Researcher: A single tryptophan sits among the helices, strands and loops of this site on a DUF4019 domain-containing protein from Burkholderiales.

The target is MLRRTAIAFAALSAASWAFASGPSTTEPAQAAALAWLNLVDAADSRSSWEQASVNFKSAVTSAQWSQALNGVRGPLGALRQREQKTAQSTKSLPGAPDGQYVVLQYQSSFQSKANATETVTVVLDPDGSWRVVGYFIK

The starting minibinder is SEEEKIEYFARLLAGSLEKNKGKFSYIFAIAALMGAGNEEKAKKIFDKALEEYKKAAKDPELAKKIKKEFDAYLEFIDKLDKQ

This is the structural model for those sequences.
């Protein structure tokens, strides 16, 4: 009786903890976006291109991405702060095929730009991984 | 110069649009140019890229559709900023 009660309590506690600690619908996408942004912050244009969505990689070459990234981030200088403001999941984006997208927005500051808004769009790629398909900073 | 940079990126974007026949890829080409530094500069790059694309592809209806979808995408992002 006591052993079965203790086992049931431990199993219930573990299930409750795991359920309460489980990711939300956007947490994997948020993690993928931040991991990708770390590469961008390090000016690693090759890795950030390689780890992007297949649709991103089909749209631009690694060389084009390197030129675009350097042209955009170089003048801003080092990142000082980044704070996520929104994460919006959607199945539809203007001009894109239907899919599973998360659009994340960050309020960011850089050495040479005190107020910037970064927008990162991730998509659930065919391999089941969340990968960046868009990056916009203004 | 600033104009030379705009022209250079516009040609890169036009090449990407042409390579992918204007489908889906234009949103990702915009994504690759998202660091134009401001919305006005991004619009100039995109408009020049569309003009080059229209000349090469000779498909004005597709170019019109791409422009409409680009404008809709920018509007969508702007609405997120206001939330």
């Amino acid at each position: 009786m006591l052993r079965r009660t203790a086992i049931a309590f431990a199993a219930l506690s573990a299930a409750s903890w795991a359920f309460a600690s489980g990711p939300s619908t956007t947490e994997p996408a948020q993690a993928a976006a931040l991991a990708w942004l770390n590469l961008v912050d390090a000016a690693d244009s090759r890795s950030s291109w390689e780890q992007a969505s297949v649709n991103f990689k089909s749209a631009v070459t690694s060389a084009q991405w390197s030129q675009a990234l350097n042209g955009v981030r170089g003048p801003l200088g080092a990142l000082r702060q980044r704070e996520q403001k929104t994460a919006q999941s959607t199945k539809s984006l203007p001009g894109a095929p239907d899919g599973q997208y998360v659009v994340l927005q960050y309020q960011s500051s850089f050495q040479s730009k005190a107020n910037a808004t970064e927008t990162v769009t991730v998509v659930l790629d065919p391999d089941g991984s969340w990968r960046v398909v868009g990056y916009f900073i203004k | 110069s600033e104009e030379e940079k705009i022209e250079y990126f516009a040609r890169l974007l036009a090449g990407s649009l042409e390579k992918n026949k204007g489908k889906f890829s234009y949103i990702f080409a915009i994504a690759a140019l998202m660091g134009a530094g401001n919305e006005e500069k991004a619009k100039k790059i995109f408009d020049k890229a569309l003009e080059e694309y229209k000349k090469a592809a000779k498909d004005p209806e597709l170019a019109k559709k791409i422009k409409k979808e680009f404008d809709a995408y920018l509007e969508f992002i702007d609405k997120l900023d206001k939330q």

Modeller: Every structure and outcome here is computed, with no affinity measured. Mutated residues belong to the binder, and the residues they touch belong to the target.

Researcher: Take S16N, F24Y and E69D. S16 hydrogen-bonds to A59's backbone, F24 lies against N55, A96 and P97, and E69 meets G95. Does this mutant bind more or less avidly?

Modeller: More avidly, by prediction, so it becomes the baseline. N16 keeps the bond, Y24 only grazes N55 and G95, and D69 adds P94. These contacts don't clearly explain the gain.

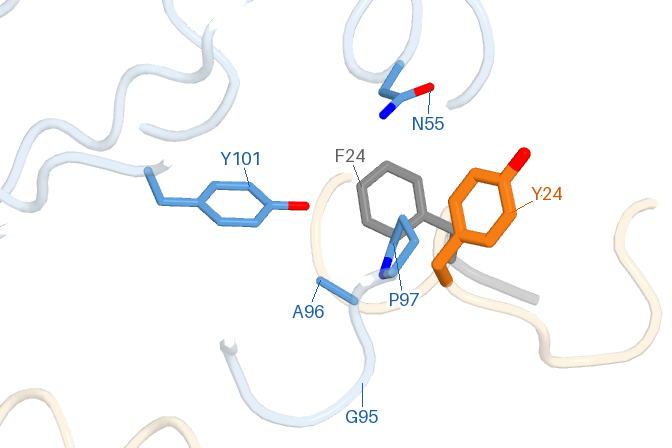
F24Y near target N55, G95 and P97, with the old side chain gray, the new one orange and target residues blue. Throughout, dashed lines are the polar contacts of just the one model drawn; the text follows the consensus of the predictions, so the two can differ.

Researcher: Would I27M with F76D loosen the hold? I27 has no steady partner, while F76 rests on L93 and V103.

Modeller: Yes, the predicted hold loosens. M27 brushes the L93–A96 loop, and D76 just skims P94. A carboxylate probably replaces a ring poorly on that nonpolar patch.

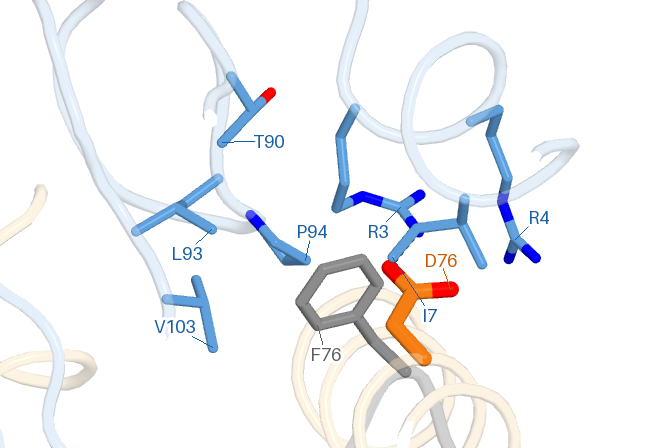
F76D with target L93, P94 and V103.

Researcher: Is binding preserved, improved or reduced by K23S, Y26P, I30L and A36G? K23 grazes G95, A36 grazes V72, and Y26 and I30 lack steady contacts.

Modeller: Greatly improved in the model, and all four carry forward. S23 meets N55, P26 nestles against F56, A59 and V133, and L30 reaches V60. G36 brushes V72 and I137, the binder's G37 forms a backbone hydrogen bond with I137, and its N16 bonds to Q64. The second helix seems better seated, though no single mutation can claim the credit.

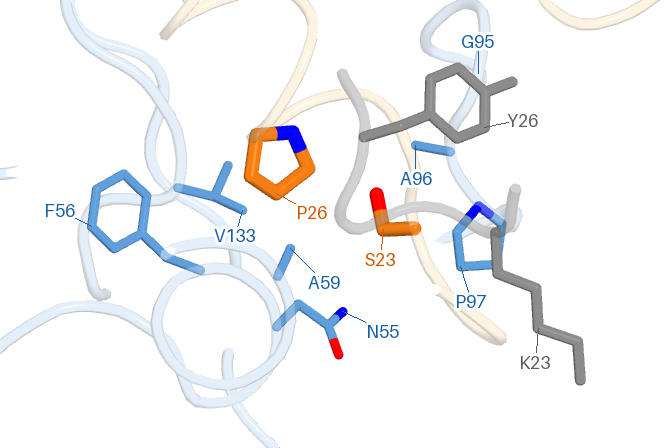
Y26P and K23S near target N55, F56, A59 and V133, with the old binder laid onto the new pose.

Researcher: Do S23R, Y24W, A29I and Y73H make a stronger partner? S23 touches N55, Y24 contacts G95 and bonds to its backbone, A29 faces G134, and Y73 touches L93 and F136.

Modeller: No, a much weaker one is predicted. R23 loses N55, W24 loses the backbone bond, and H73 trades F136 for a bond to P94's backbone. I29 adds F56, V133 and Y135, but may crowd the helix off the strand.

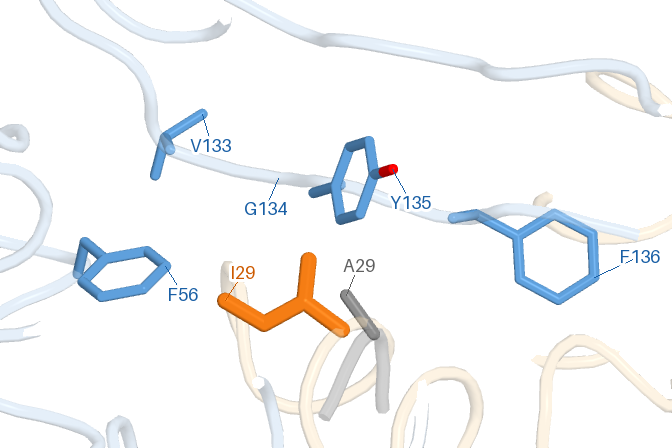
A29I with target F56, V133, G134 and Y135.

Researcher: How would N20Y with F28N fare? N20 skims A59, and F28 covers G95.

Modeller: Likely far worse than the baseline. Y20 settles against S58 and A59, while N28 only brushes P94. Losing nonpolar cover over that target loop may contribute.

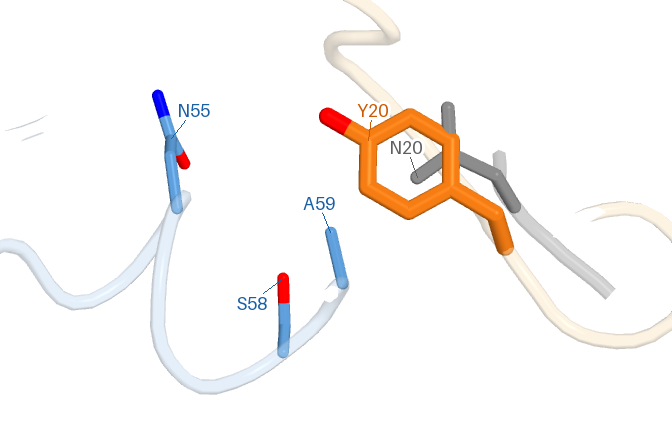
N20Y with target N55, S58 and A59.

Researcher: Is binding more or less avid with N20D, L33F and I77L? N20 skims A59, L33 sits among W65, A68, V72, Y135 and F136, and I77 touches T119 and F136.

Modeller: Far less avid, as modelled. D20 has no steady partner, and L77 keeps only F136. F33 adds L69 and I137, yet its ring may be too bulky for the pocket.

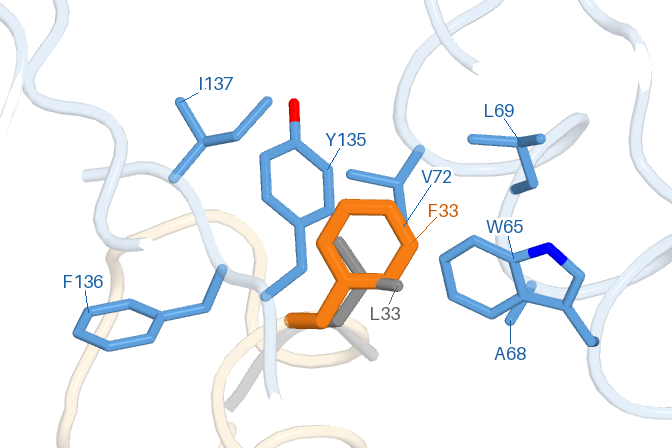
L33F with target W65, L69, V72 and Y135.

Researcher: Would L33N, I77V and L80I loosen the hold? L33 occupies that pocket, I77 touches T119 and F136, and L80 meets Q88 and V103.

Modeller: No, the predicted hold is about unchanged, and the baseline stays. V77 loses T119, and I80 adds T86. N33 hydrogen-bonds to the backbone of Y135 and I137, perhaps offsetting its lost nonpolar contacts.

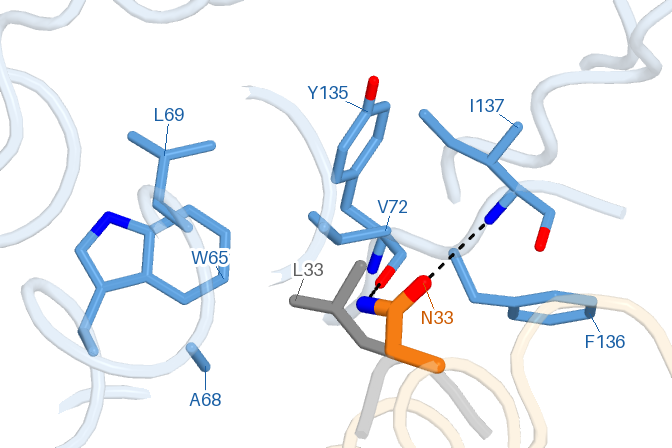
L33N with target V72, Y135, F136 and I137.

Researcher: What happens to binding after A29K, L33I and G37D? A29 faces G134, L33 fills its pocket, and G37 bonds to I137's backbone.

Modeller: Predicted binding falls sharply, and the pose shifts. K29 still meets G134, I33 loses A68 and F136, and D37 gives up the bond and touches K138. Lysine may be too long to lie so close to the strand.

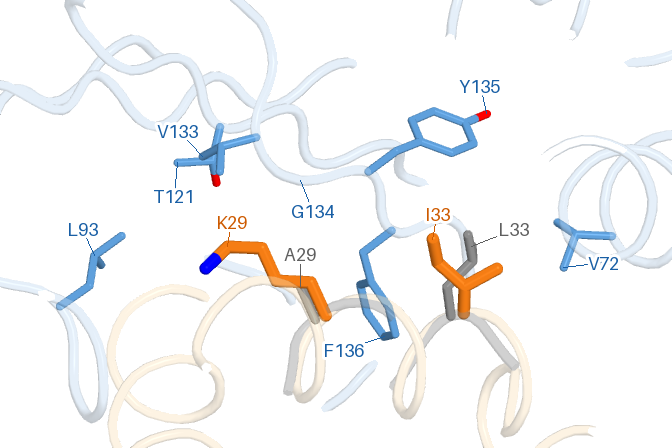
L33I and A29K near target V72, G134 and Y135, with the old binder laid onto the new pose.

Researcher: Do Y24M, A32G and G37E give a stronger partner? Y24 and G37 make backbone bonds to G95 and I137, and A32 rests on F136.

Modeller: No, a far weaker one by prediction. M24 still touches G95, but both bonds disappear. G32 only grazes Y135 and F136, as E37 does K113 and K138. Glycine may also destabilize the helix.

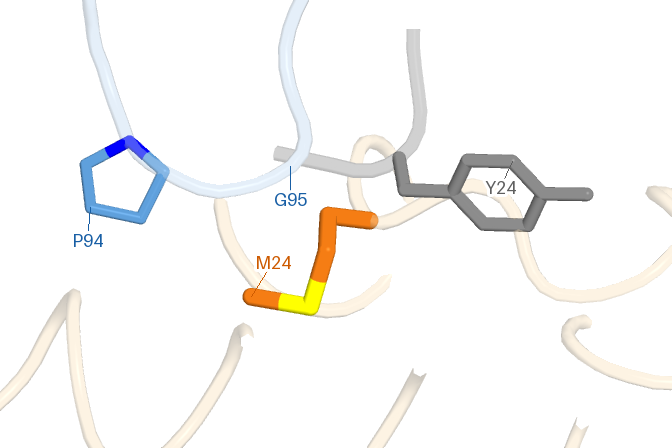
Y24M with target P94 and G95.

Researcher: How would Y8F with N16E compare? Y8 lies against Q67 and hydrogen-bonds to it, while N16 bonds to Q64 and A59's backbone.

Modeller: Likely worse than the baseline. Both new residues make only glancing contact. Phenylalanine lacks the hydroxyl and glutamate lacks the amide donor, which plausibly explains the lost bonds.

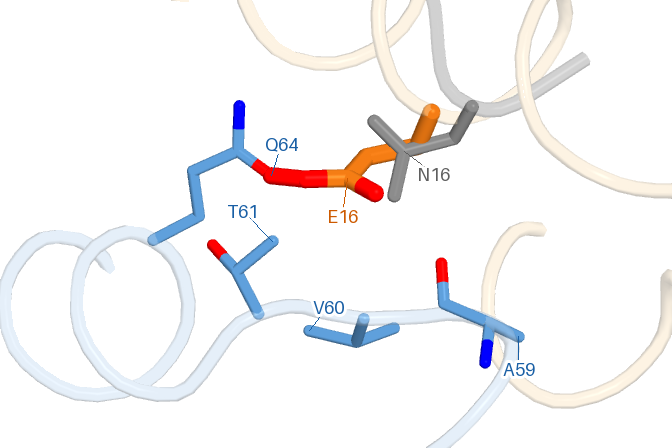
N16E with target A59, T61 and Q64.

Researcher: Do S25L and M34Q make binding more or less avid? S25 touches L93 and bonds to G95's backbone, and M34 rests on A68.

Modeller: More avid, the model says, so this is the new baseline. L25 loses that bond but spans L93, A96, T121 and V133, while Q34 just brushes A68. Filling this largely nonpolar hollow probably helps, although neither mutation appears alone.

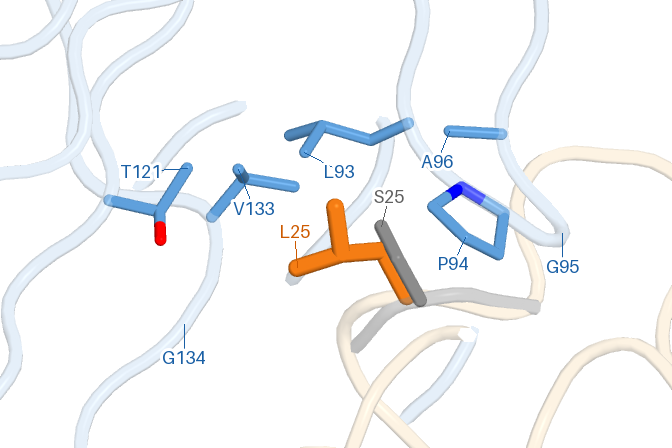
S25L with target L93, A96, T121 and V133.

Researcher: Would Y8F, L33R, G36V and D81E loosen the hold? Y8 bonds to Q67, L33 fills its pocket, G36 grazes I137, and D81's backbone bonds to Q105.

Modeller: Yes, it is predicted to loosen. F8 touches Q64 and Q67 without bonding, and R33 meets only V72 and I137. V36 reaches K138, and E81 trades Q105 for a salt bridge to that lysine. The bridge seemingly cannot repay the lost pocket contacts and hydrogen bonds.

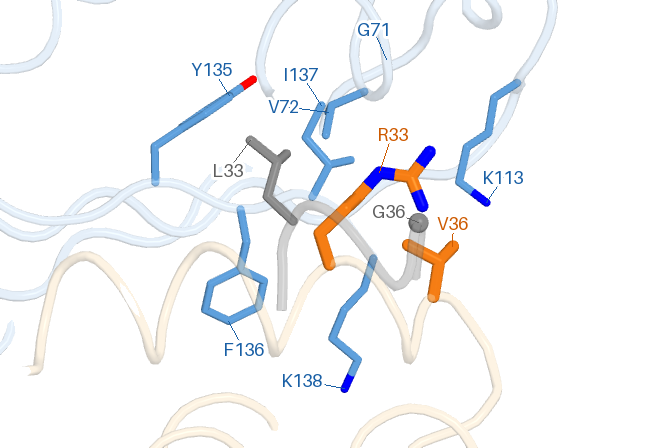
L33R and G36V with target V72, I137 and K138.

Researcher: Is binding preserved under S23T, Y24S, F28W and A29M? S23 touches N55, Y24 and F28 lie against G95, and A29 faces G134.

Modeller: It is greatly reduced in the prediction. T23 keeps N55, S24 retains only the backbone bond to G95, and W28 adds P94. M29 extends to F56, W65 and Y135, again suggesting crowding where alanine fits.

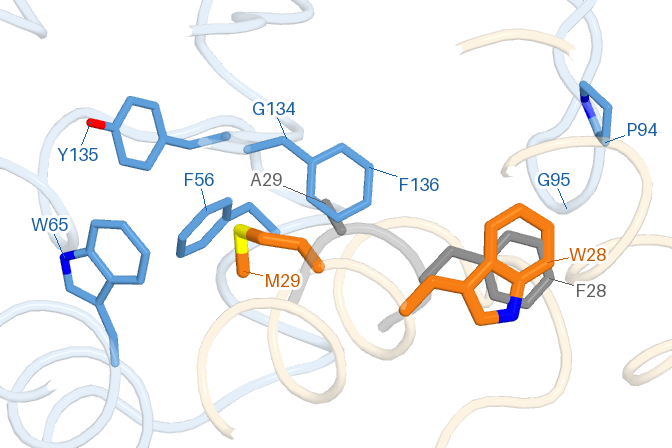
A29M and F28W with target F56, W65, G95 and G134.

Researcher: Do R11K, F28L, A32M and A57T yield a stronger partner? R11 and A57 have no steady contacts, F28 covers G95, and A32 rests on F136.

Modeller: No, a roughly equivalent one is predicted, so the baseline stands. K11 and T57 still lack partners, L28 skims P94 and G95, and M32 keeps F136. Positions 28 and 32 appear to allow some nonpolar variation.

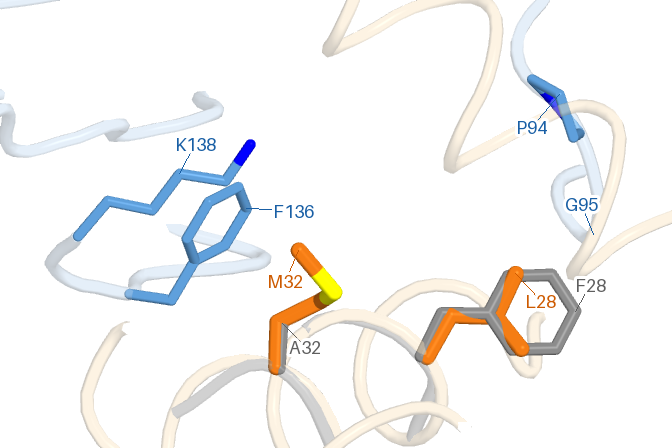
F28L and A32M with target P94, G95 and F136.

Researcher: How would P26L with A72G fare? P26 sits against F56, A59 and V133, and A72 touches P94.

Modeller: Likely far worse than the baseline. L26 trades V133 for V60, G72 scarcely reaches P94, and the binder's L25 slips off T121 and V133. Leucine may displace the start of the helix.

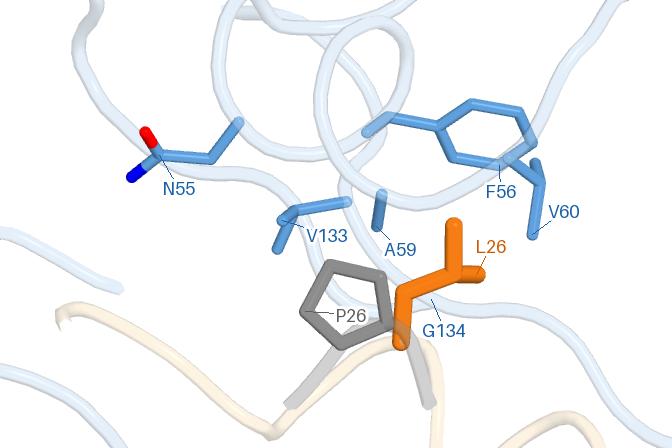
P26L with target F56, A59, V60 and V133.

Researcher: And is P26L more or less avid when paired with N16F? P26 has those same partners, and N16 bonds to A59 and Q64.

Modeller: Far less avid, by prediction. F16 touches V60 and Q64 without hydrogen bonds, and L26 again loses V133. The shared mutation suggests compact proline fits better, without isolating its effect.

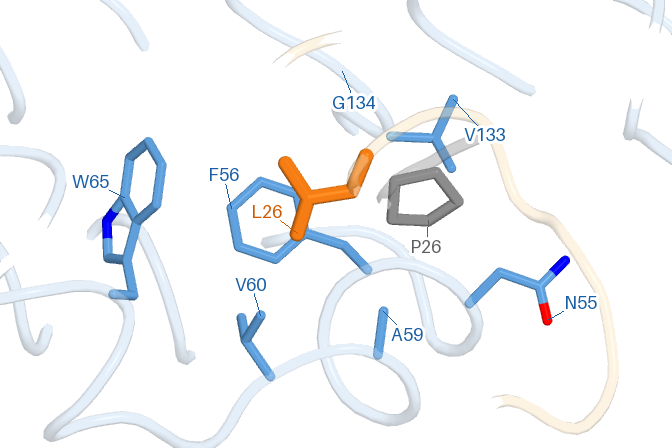
P26L with target F56, V60, W65 and V133.

Researcher: Would I27V with L33Y loosen the hold? I27 rests on A59, and L33 fills the pocket beside W65.

Modeller: Yes, the modelled hold loosens greatly. V27 only grazes A59 and V60. Y33 bonds to Y135's backbone but loses F136, and the binder's Y8 leaves Q67. As with phenylalanine, the ring may be too large.

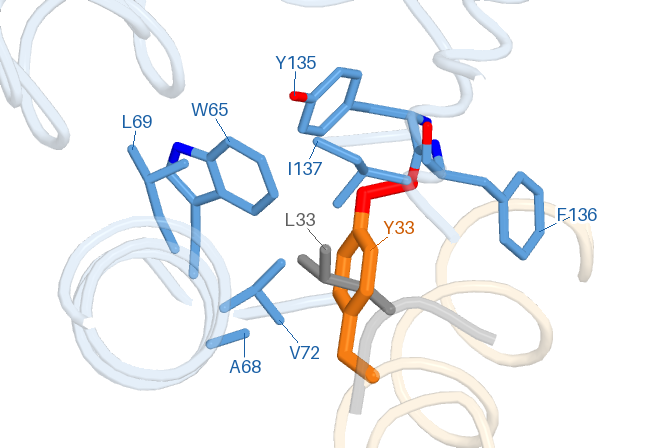
L33Y with target W65, V72, Y135 and F136.

Researcher: Which design comes out best?

Modeller: The baseline carrying S16N, K23S, F24Y, S25L, Y26P, I30L, M34Q, A36G and E69D. Its interface is confidently modelled, and its predicted binding far exceeds the start's.

Its sequence is SEEEKIEYFARLLAGNLEKNKGSYLPIFALAALQGGGNEEKAKKIFDKALEEYKKAAKDPELAKKIKKDFDAYLEFIDKLDKQ

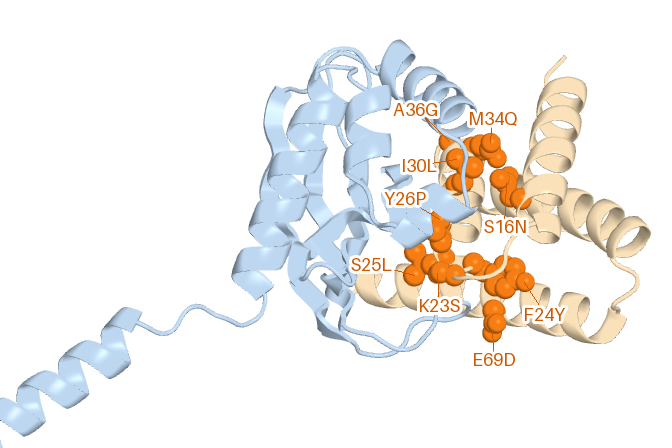
The final complex, with the target pale blue, the binder pale orange and side chains that differ from the start as orange spheres.

Researcher: What does this target want from a binder?

Modeller: The predictions favor a closely seated second helix: leucine at 25 between target L93 and V133, proline at 26 against F56, small alanine at 29 over G134, and leucine at 30 on V60. At 33, leucine suits the W65 pocket, with backbone-bonding asparagine a possible alternative.

Around that core, they favor tyrosine at 24 and glycine at 37 for backbone bonds to G95 and I137, and phenylalanine at 76 over L93 and V103. Hydrogen-bonding tyrosine at 8 and asparagine at 16 suit Q67 and Q64.

They argue against larger residues at 26 and 29, aromatics or arginine at 33, and acids at 16, 37 and 76, although these all come from combined mutations. Extra contacts alone are a poor guide on this surface.